Our target is riboflavin kinase from Archaea, the enzyme that phosphorylates riboflavin to make flavin mononucleotide. The site we are looking at is a tyrosine-rich helix and the loops around it.

Here is the target: MSPIIKVTGNVVTGVNKGSYYVRVYSDEIKKILGSEPYYGTLNVMVSEDDYNKVKSYAKGVIKGFERYGKKFYDVFYLRCRVKNVDGIIVFPTMGGHKNVLEIILPQKIDVKVGEEVSIEVYANDFA

And here is our starting minibinder, 94 residues long: MDREKLKKLAEEVKKLAEEDPNMPKGLLRDVYNASLYFLKNGVDDYEKLIKRILRIVLILLEEGDFDAAEKEYFQVFNEFDPDDEQSFSSYPFQ

The two are predicted to dock like this:
């Protein structure tokens, strides 16, 4: 059984380098999404309890590598859905933002900073 | 002065990126956002950064070599980014 967890949070701004990391990992992200990612993230601030709960289910792994003189670490992920668009929530080994879910989608969606959004999180199960 | 040159270059890159708003790979938009990041955080050598950004733009627009332009973008970001934190948080999702 693969439970769907719903969490709610508010859209926040990030820093201007997330598209760089989406692009760096894009070969694997394309395989996971089944299409080209939008080069950026939807950033959603949630409660600490919701953040920790979602993170505990992130069993997917994008393996790290070395390229361009820099080490890129493993990124853990799980699948999600926001406004009927399927995507992934990512948890980098190094970095991240306290209580902010970083979401990669195959397309831009119509949201604004401060807007409340609901995220359907596909928790791993026994299957 | 060199910081002001980067600011002017970023505005030109923004205009070029706006001419192709549906391009799925959006490299020029990413170059614009990187320029804003570097303007915010400062760099040691603005002249070098400007030349590298111009090289990305020329590879993409005059040579039509997306893969080479993207490789140059990665190398520029790695060279000039003072921060080791790996964060996926980007400029506001728009």
């Amino acid at each position: 059984m693969s439970p769907i967890i719903k969490v709610t949070g508010n859209v926040v701004t990030g820093v201007n380098k997330g598209s760089y990391y989406v692009r760096v990992y894009s070969d694997e992200i394309k395989k996971i999404l089944g299409s080209e990612p939008y080069y950026g993230t939807l950033n959603v601030m949630v409660s600490e309890d919701d953040y920790n709960k979602v993170k505990s289910y992130a069993k997917g792994v994008i393996k790290g590598f070395e390229r361009y003189g820099k080490k890129f670490y493993d990124v853990f992920y799980l699948r999600c859905r926001v406004k009927n668009v399927d995507g992934i929530i990512v948890f980098p080994t190094m970095g991240g933002h306290k209580n902010v879910l970083e979401i990669i989608l195959p397309q831009k969606i119509d949201v604004k900073v401060g807007e409340e959004v609901s995220i359907e999180v596909y928790a791993n199960d026994f299957a | 002065m060199d910081r002001e040159k980067l600011k002017k270059l970023a505005e030109e890159v923004k205009k070029l990126a706006e001419e192709d708003p549906n391009m799925p790979k959006g490299l020029l938009r990413d170059v614009y956002n990187a320029s804003l990041y570097f303007l915010k955080n400062g760099v040691d050598d603005y002249e070098k950064l400007i030349k590298r950004i111009l090289r990305i733009v020329l590879i993409l627009l005059e040579e039509g070599d997306f893969d080479a332009a993207e490789k140059e973008y990665f190398q520029v970001f790695n060279e000039f980014d003072p921060d080791d934190e790996q964060s996926f948080s980007s400029y506001p999702f728009q």

The binder's second and fourth helices meet the target around Tyr20 and Arg23, while its long C-terminal tail reaches into a pocket lined by target Tyr21 and Tyr25. Nothing here comes from a binding experiment: every structure and outcome is a computed prediction. Each design is made from the best one so far, which we call the template, and is compared with it.

## Design 1: Phe74→Arg

We begin in the fourth helix with Phe74→Arg, which is predicted to bind more weakly. The phenylalanine nestles among target Tyr20, Arg23, Val24 and Tyr68, whereas the arginine variant cannot be placed reliably. A positive charge probably suits neither this greasy patch nor the neighboring target arginine. We keep phenylalanine.

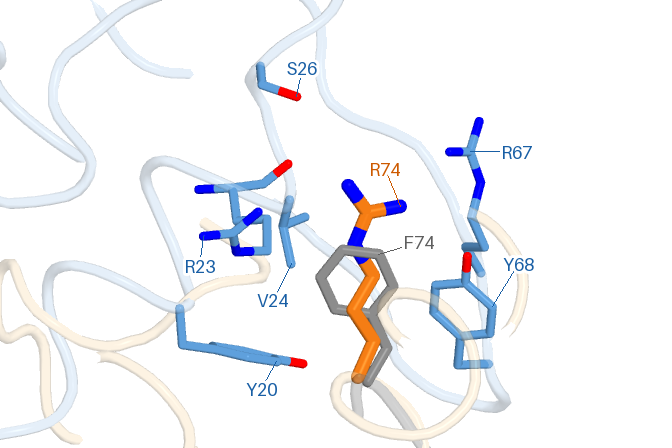
Phe74→Arg is laid onto the earlier pose, with the old side chain gray, the new one orange, and target residues including Tyr20, Arg23 and Tyr68 blue. The close-ups each come from a single predicted structure, whose polar contacts are dashed; only those that persist from model to model count as bonds in the text.

## Design 2: Arg29→Lys

In the second helix, Arg29→Lys leaves predicted binding about the same. Lysine retains a hydrogen bond to the backbone of target Tyr39 but gives up bonding and packing with Tyr38. It also avoids a close approach to the target's positive Arg23, so loss and relief may cancel. The template stands.

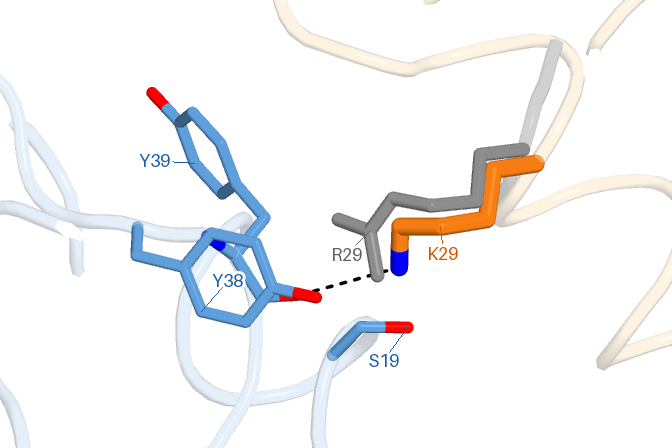
Arg29→Lys appears beside target Ser19, Tyr38 and Tyr39.

## Design 3: Gln94→Gly

At the tail's tip, Gln94→Gly makes no real difference to predicted binding. Backbone hydrogen bonds to target Tyr38 and Lys108 disappear, and binder Phe93 leaves target Ile109. That suggests the tip contributes little, and the swap is not adopted.

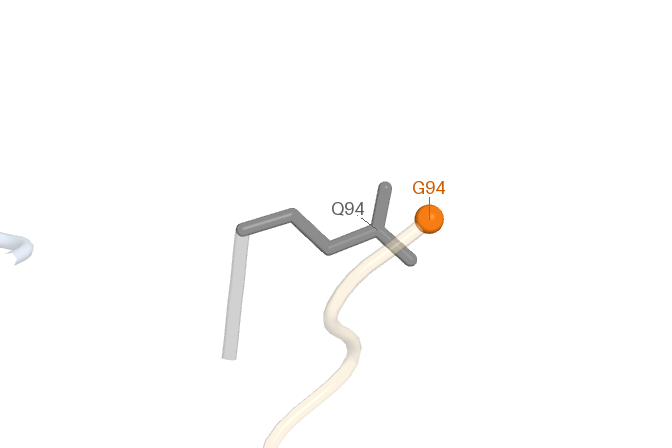
Gln94→Gly is shown with the old binder laid onto the new pose and no target residue nearby.

## Design 4: Tyr37→Arg

With Tyr37→Arg in the second helix, the design is predicted to bind about as tightly as the template. Tyrosine rests against target Asn16 and Lys17; arginine still touches Lys17 and hydrogen-bonds to the Asn16 backbone. Binder Glu85 and Gln86 lose hydrogen bonds, perhaps offsetting that gain. Tyrosine stays.

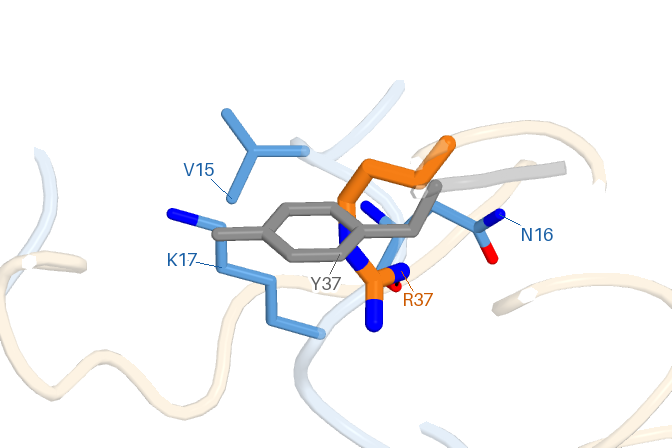
Tyr37→Arg faces target Val15, Asn16 and Lys17.

## Design 5: Lys25→Gln

Predicted binding holds steady with Lys25→Gln, in the loop before the second helix. Glutamine removes a like charge near target Lys30 and keeps the backbone hydrogen bond to target Arg23. However, packing against target Glu36 and Tyr39 goes, as does binder Asn78's bond to target Tyr20. It looks like an even trade, and we leave it.

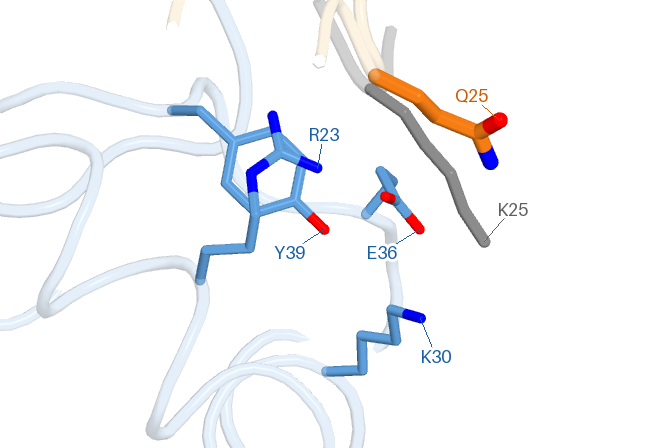
Lys25→Gln is drawn with target Arg23, Lys30, Glu36 and Tyr39.

## Design 6: Arg29→Phe

Back in the second helix, Arg29→Phe is predicted to bind much as before. The ring makes no lasting contact, so the bonds to target Tyr38 and Tyr39 vanish, along with binder Asp30's bond to target Ser19. Arg29 stays, though it seems less important than its contacts suggest.

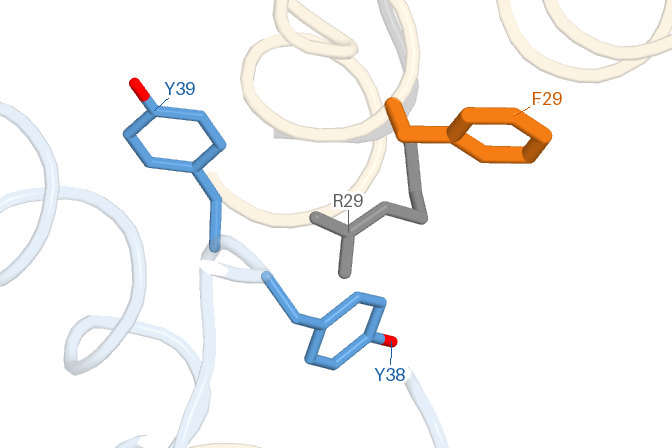
Arg29→Phe is seen near target Tyr38 and Tyr39.

## Design 7: Lys25→Tyr

The loop swap Lys25→Tyr also has little effect on predicted binding. Tyrosine holds none of the lysine's contacts, even the backbone bond to target Arg23, and binder Tyr91 leaves target Asn16. This position appears tolerant, and the template is unchanged.

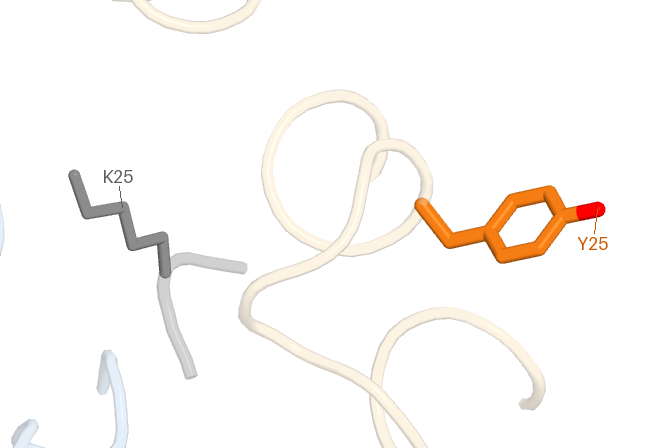
Lys25→Tyr appears with the old binder on the new pose and no target residue within drawing range.

## Design 8: Met23→Asp

In the same loop, Met23→Asp is predicted to bind more tightly. Neither residue has a steady contact with the target. Meanwhile, binder Asn78 loses contact with target Tyr20 and Lys70, and binder Asp83 loses its salt bridge to target Lys17.

The contacts do not explain the gain. Aspartate might favor the loop's shape or complement positive charges at a distance. We carry it into the template.

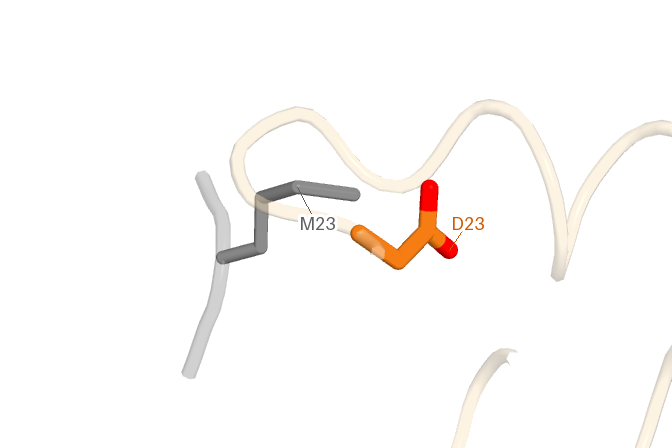
Met23→Asp is shown with the old binder on the new pose, too far from the target for any of its residues to appear.

## Design 9: Leu27→Ala

Trimming the second helix's leucine with Leu27→Ala gives a design predicted to bind far more weakly. Leucine lies against target Arg23, and with alanine no dependable pose emerges. Arginine has a hydrocarbon stem as well as a charged tip, so a nonpolar neighbor may help seat it. We keep leucine.

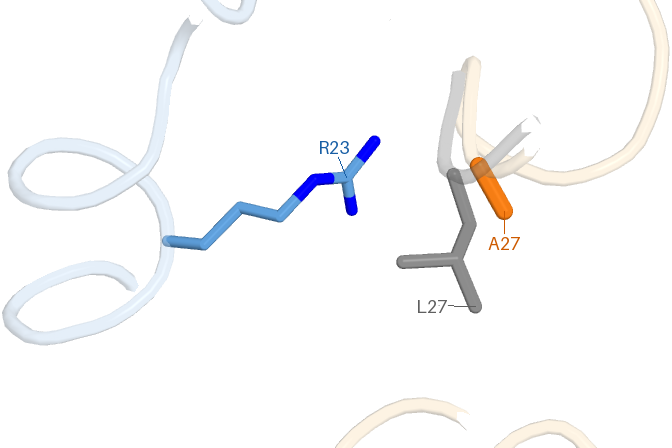
Leu27→Ala is drawn beside target Arg23.

## Design 10: Asp30→Glu

A turn along the helix, Asp30→Glu is predicted to bind more weakly. Both acids hydrogen-bond to target Ser19 and form a salt bridge with target Arg23. Glutamate adds packing against both, and binder Asn78 regains its lost contacts, yet binder Leu27 comes away from target Arg23. The longer side chain may crowd this spot, so we set it aside.

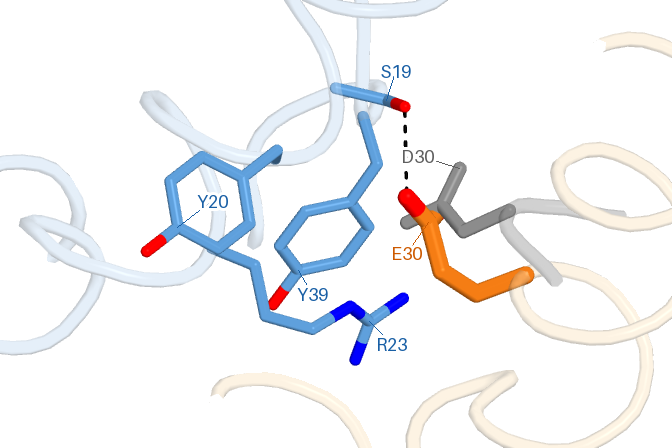
Asp30→Glu sits among target Ser19, Tyr20, Arg23 and Tyr39.

## Design 11: Leu27→Gly

Removing the side chain altogether, Leu27→Gly, weakens predicted binding. Glycine only grazes target Arg23, and new tail contacts with target Lys17 and Thr41 apparently do not compensate. Both small replacements argue for keeping leucine, although the contacts do not tell us why alanine costs more than glycine.

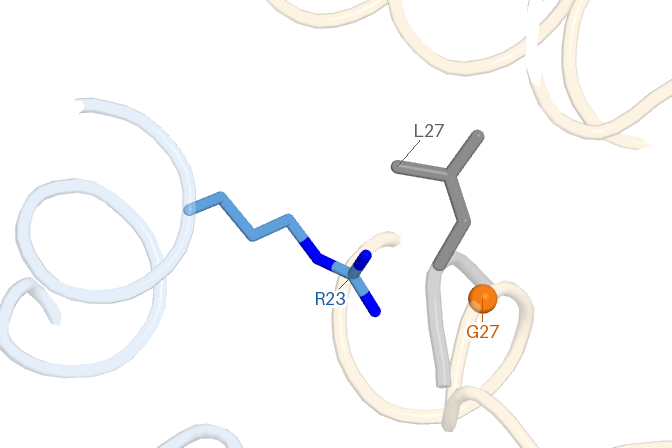
Leu27→Gly appears next to target Arg23.

## Design 12: Arg29→Thr and Gln86→Asn

Now we pair Arg29→Thr in the second helix with Gln86→Asn in the tail, and the design is predicted to bind more weakly. Threonine drops the bonds to target Tyr38 and Tyr39. In the template, Gln86 lies against target Tyr21 and bonds to target Tyr25, Met94 and Gly96; the shorter asparagine merely brushes that region. Binder Ser87 also loses its bond to target Glu102.

The earlier tolerance at position 29 makes Gln86→Asn a suspect, but we cannot separate the swaps. Neither is kept.

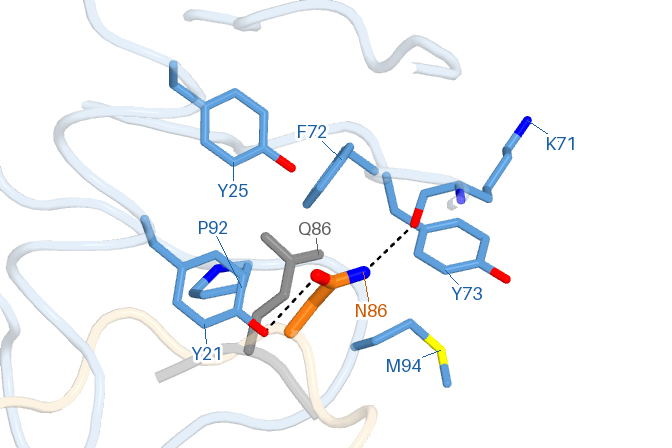
Gln86→Asn is shown with target residues including Tyr21, Tyr25, Tyr73 and Met94.

## Design 13: Phe88→Leu

Further along the tail, Phe88→Leu lowers predicted affinity. Phenylalanine fills a largely hydrophobic target pocket that includes Tyr21, Val22, Tyr25, Val75 and Ile104. With leucine the pose shifts, leaving it only skimming target Tyr73 and Met94, while binder Gln86 loses target Tyr21 and Tyr25. The tail seems to give up one arrangement without finding an equally good one. The template stands.

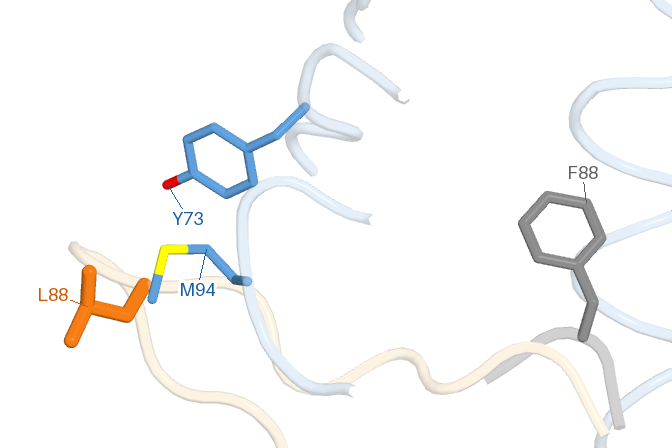
Phe88→Leu appears near target Tyr73 and Met94, with the old binder laid onto the new pose.

## Design 14: Asp30→Asn

Returning to the second helix, we find that Asp30→Asn is predicted to bind more tightly. The salt bridge to target Arg23 and the bond to target Ser19 give way to hydrogen bonds with Arg23 and the target's Tyr39 backbone. Binder Gly26 loses its bond to Arg23.

Asparagine is about the size of aspartate but can also donate hydrogen bonds. Together with the glutamate result, this suggests that length and bonding pattern matter more here than charge. Asn30 joins the template.

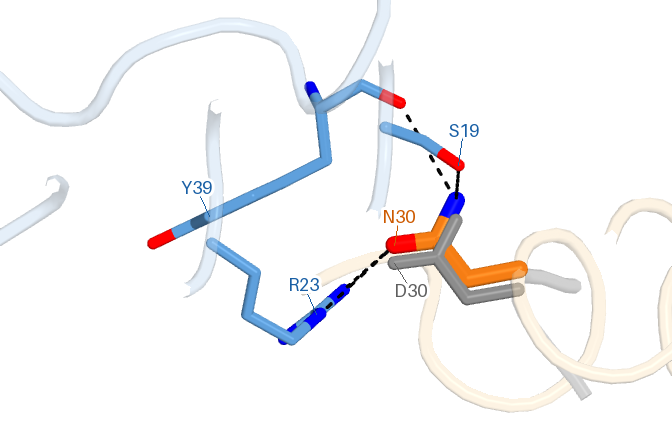
Asp30→Asn is framed by target Ser19, Arg23 and Tyr39.

## Design 15: Tyr73→Leu

In the binder's fourth helix, Tyr73→Leu is predicted to bind more weakly. Tyrosine presses against target Tyr20 and Arg23, whereas leucine hardly reaches Arg23. Binder Asn30 also loses its bond to target Tyr39, although binder Gly26 recovers its bond to Arg23. Lost packing may be part of the cost, and we retain tyrosine.

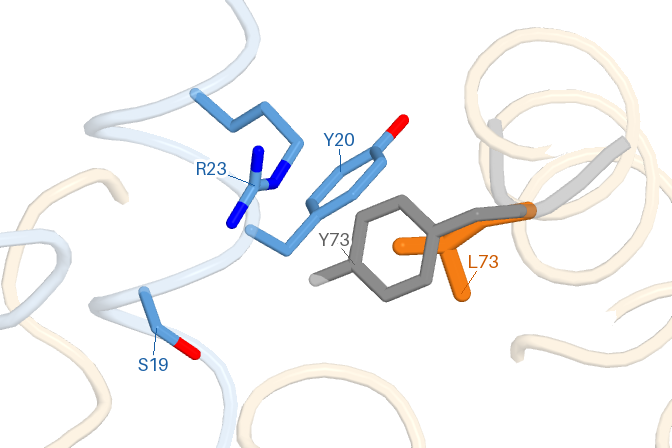
Tyr73→Leu is drawn with target Ser19, Tyr20 and Arg23.

## Design 16: Phe88→Glu

Putting a charge in the tail with Phe88→Glu gives tighter predicted binding. The pose shifts, and glutamate rests against target Met94 instead of filling the hydrophobic pocket. Leucine also left that pocket and fared worse, so leaving it cannot be the whole explanation. Perhaps an acid is better suited to an exposed position near the target's lysine-rich loops. Glu88 is carried forward.

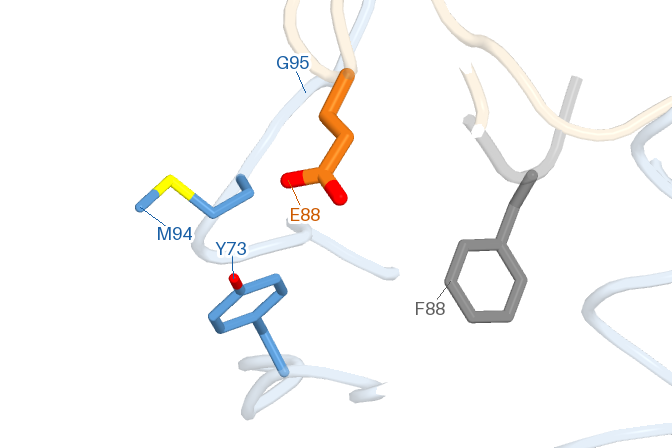
Phe88→Glu appears by target Tyr73, Met94 and Gly95, with the old binder on the new pose.

## Design 17: Phe93→Tyr

Near the tail's end, Phe93→Tyr leaves predicted binding essentially level. In the current template, phenylalanine touches target Tyr21; with tyrosine, the pose shifts and this position has no steady partner. That contact seems dispensable, and the template is unchanged.

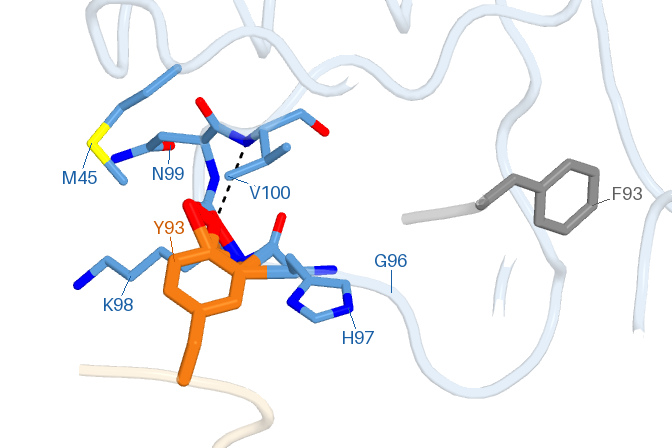
Phe93→Tyr is shown with the old binder on the new pose, near target residues including Met45, His97 and Lys98.

## Design 18: Tyr73→Phe

Removing just a hydroxyl from the binder, Tyr73→Phe, is predicted to make it bind far more weakly. The ring still lies against target Tyr20 and Arg23, and the fourth helix even gains contacts with target Tyr68 and Lys70. The contacts therefore leave the drop unexplained. Both replacements at this position lack the hydroxyl, which hints that it matters, though we see no hydrogen bond from it to the target. Tyrosine stays.

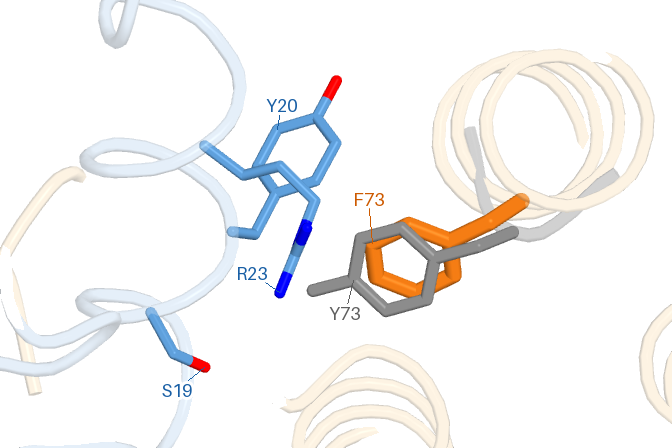
Tyr73→Phe faces target Ser19, Tyr20 and Arg23.

## Design 19: Phe77→Tyr and Phe93→Arg

Combining Phe77→Tyr in the fourth helix with Phe93→Arg in the tail yields a design predicted to bind more tightly. Tyr77 preserves the packing against target Lys17 and Tyr20, while Arg93 gives up target Tyr21 and finds no lasting replacement.

As the pose shifts, binder Asn33 bonds to target Ser19, binder Asn78 meets target Lys70, and binder Gln86 settles against target Tyr21. These additions may explain the gain, but we cannot credit either swap alone. Both are kept.

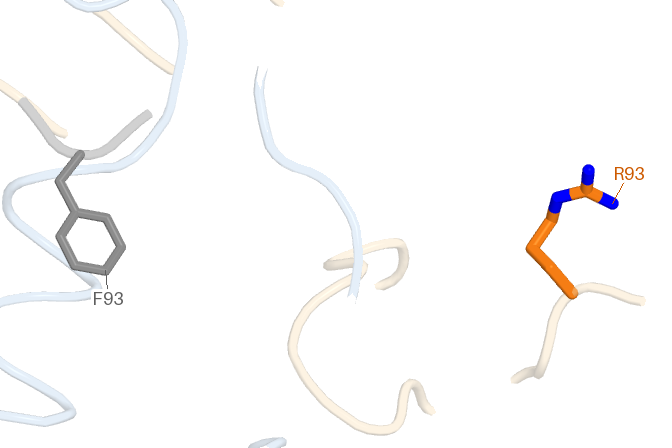
Phe93→Arg is shown with the old binder on the new pose and no target residue close enough to draw.

## What the target asks of a binder

That last design is our best overall. It carries Met23→Asp, Asp30→Asn, Phe77→Tyr, Phe88→Glu and Phe93→Arg, and it is predicted to bind far more tightly than the start, with a confidently modelled interface.

Here is its sequence: MDREKLKKLAEEVKKLAEEDPNDPKGLLRNVYNASLYFLKNGVDDYEKLIKRILRIVLILLEEGDFDAAEKEYFQVYNEFDPDDEQSESSYPRQ

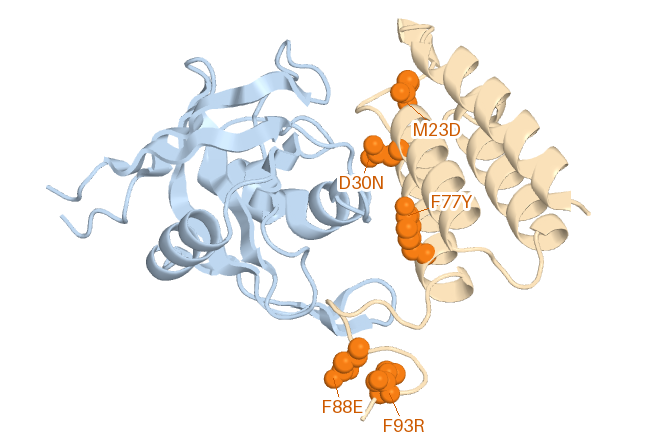
The final complex shows the target in pale blue, the binder in pale orange, and side chains that differ from the start as orange spheres.

So what should we take away? The predictions favor a binder that surrounds target Tyr20 and Arg23 with large side chains: leucine at binder position 27, tyrosine specifically at 73, and phenylalanine at 74. An aromatic ring at 77 extends that surface to target Lys17. At binder position 30, they favor a short, neutral amide over either acid. Binder Glu70 pairs with target Arg23, and binder Asp81 and Asp84 with target Lys17, though no swap tests those salt bridges.

In the tail, the predictions favor glutamate at 88, even at the expense of filling a hydrophobic pocket, and they tentatively support keeping the extensively hydrogen-bonded Gln86. They also prefer aspartate to methionine at binder position 23, outside the direct interface. Binder positions 25, 29, 37, 93 and 94 tolerate the single swaps tried.

What the predictions tell us to avoid in the binder is shrinking Leu27, lengthening the acid at 30, removing the hydroxyl or ring of Tyr73, putting arginine at 74, or treating leucine as a safe substitute at 88.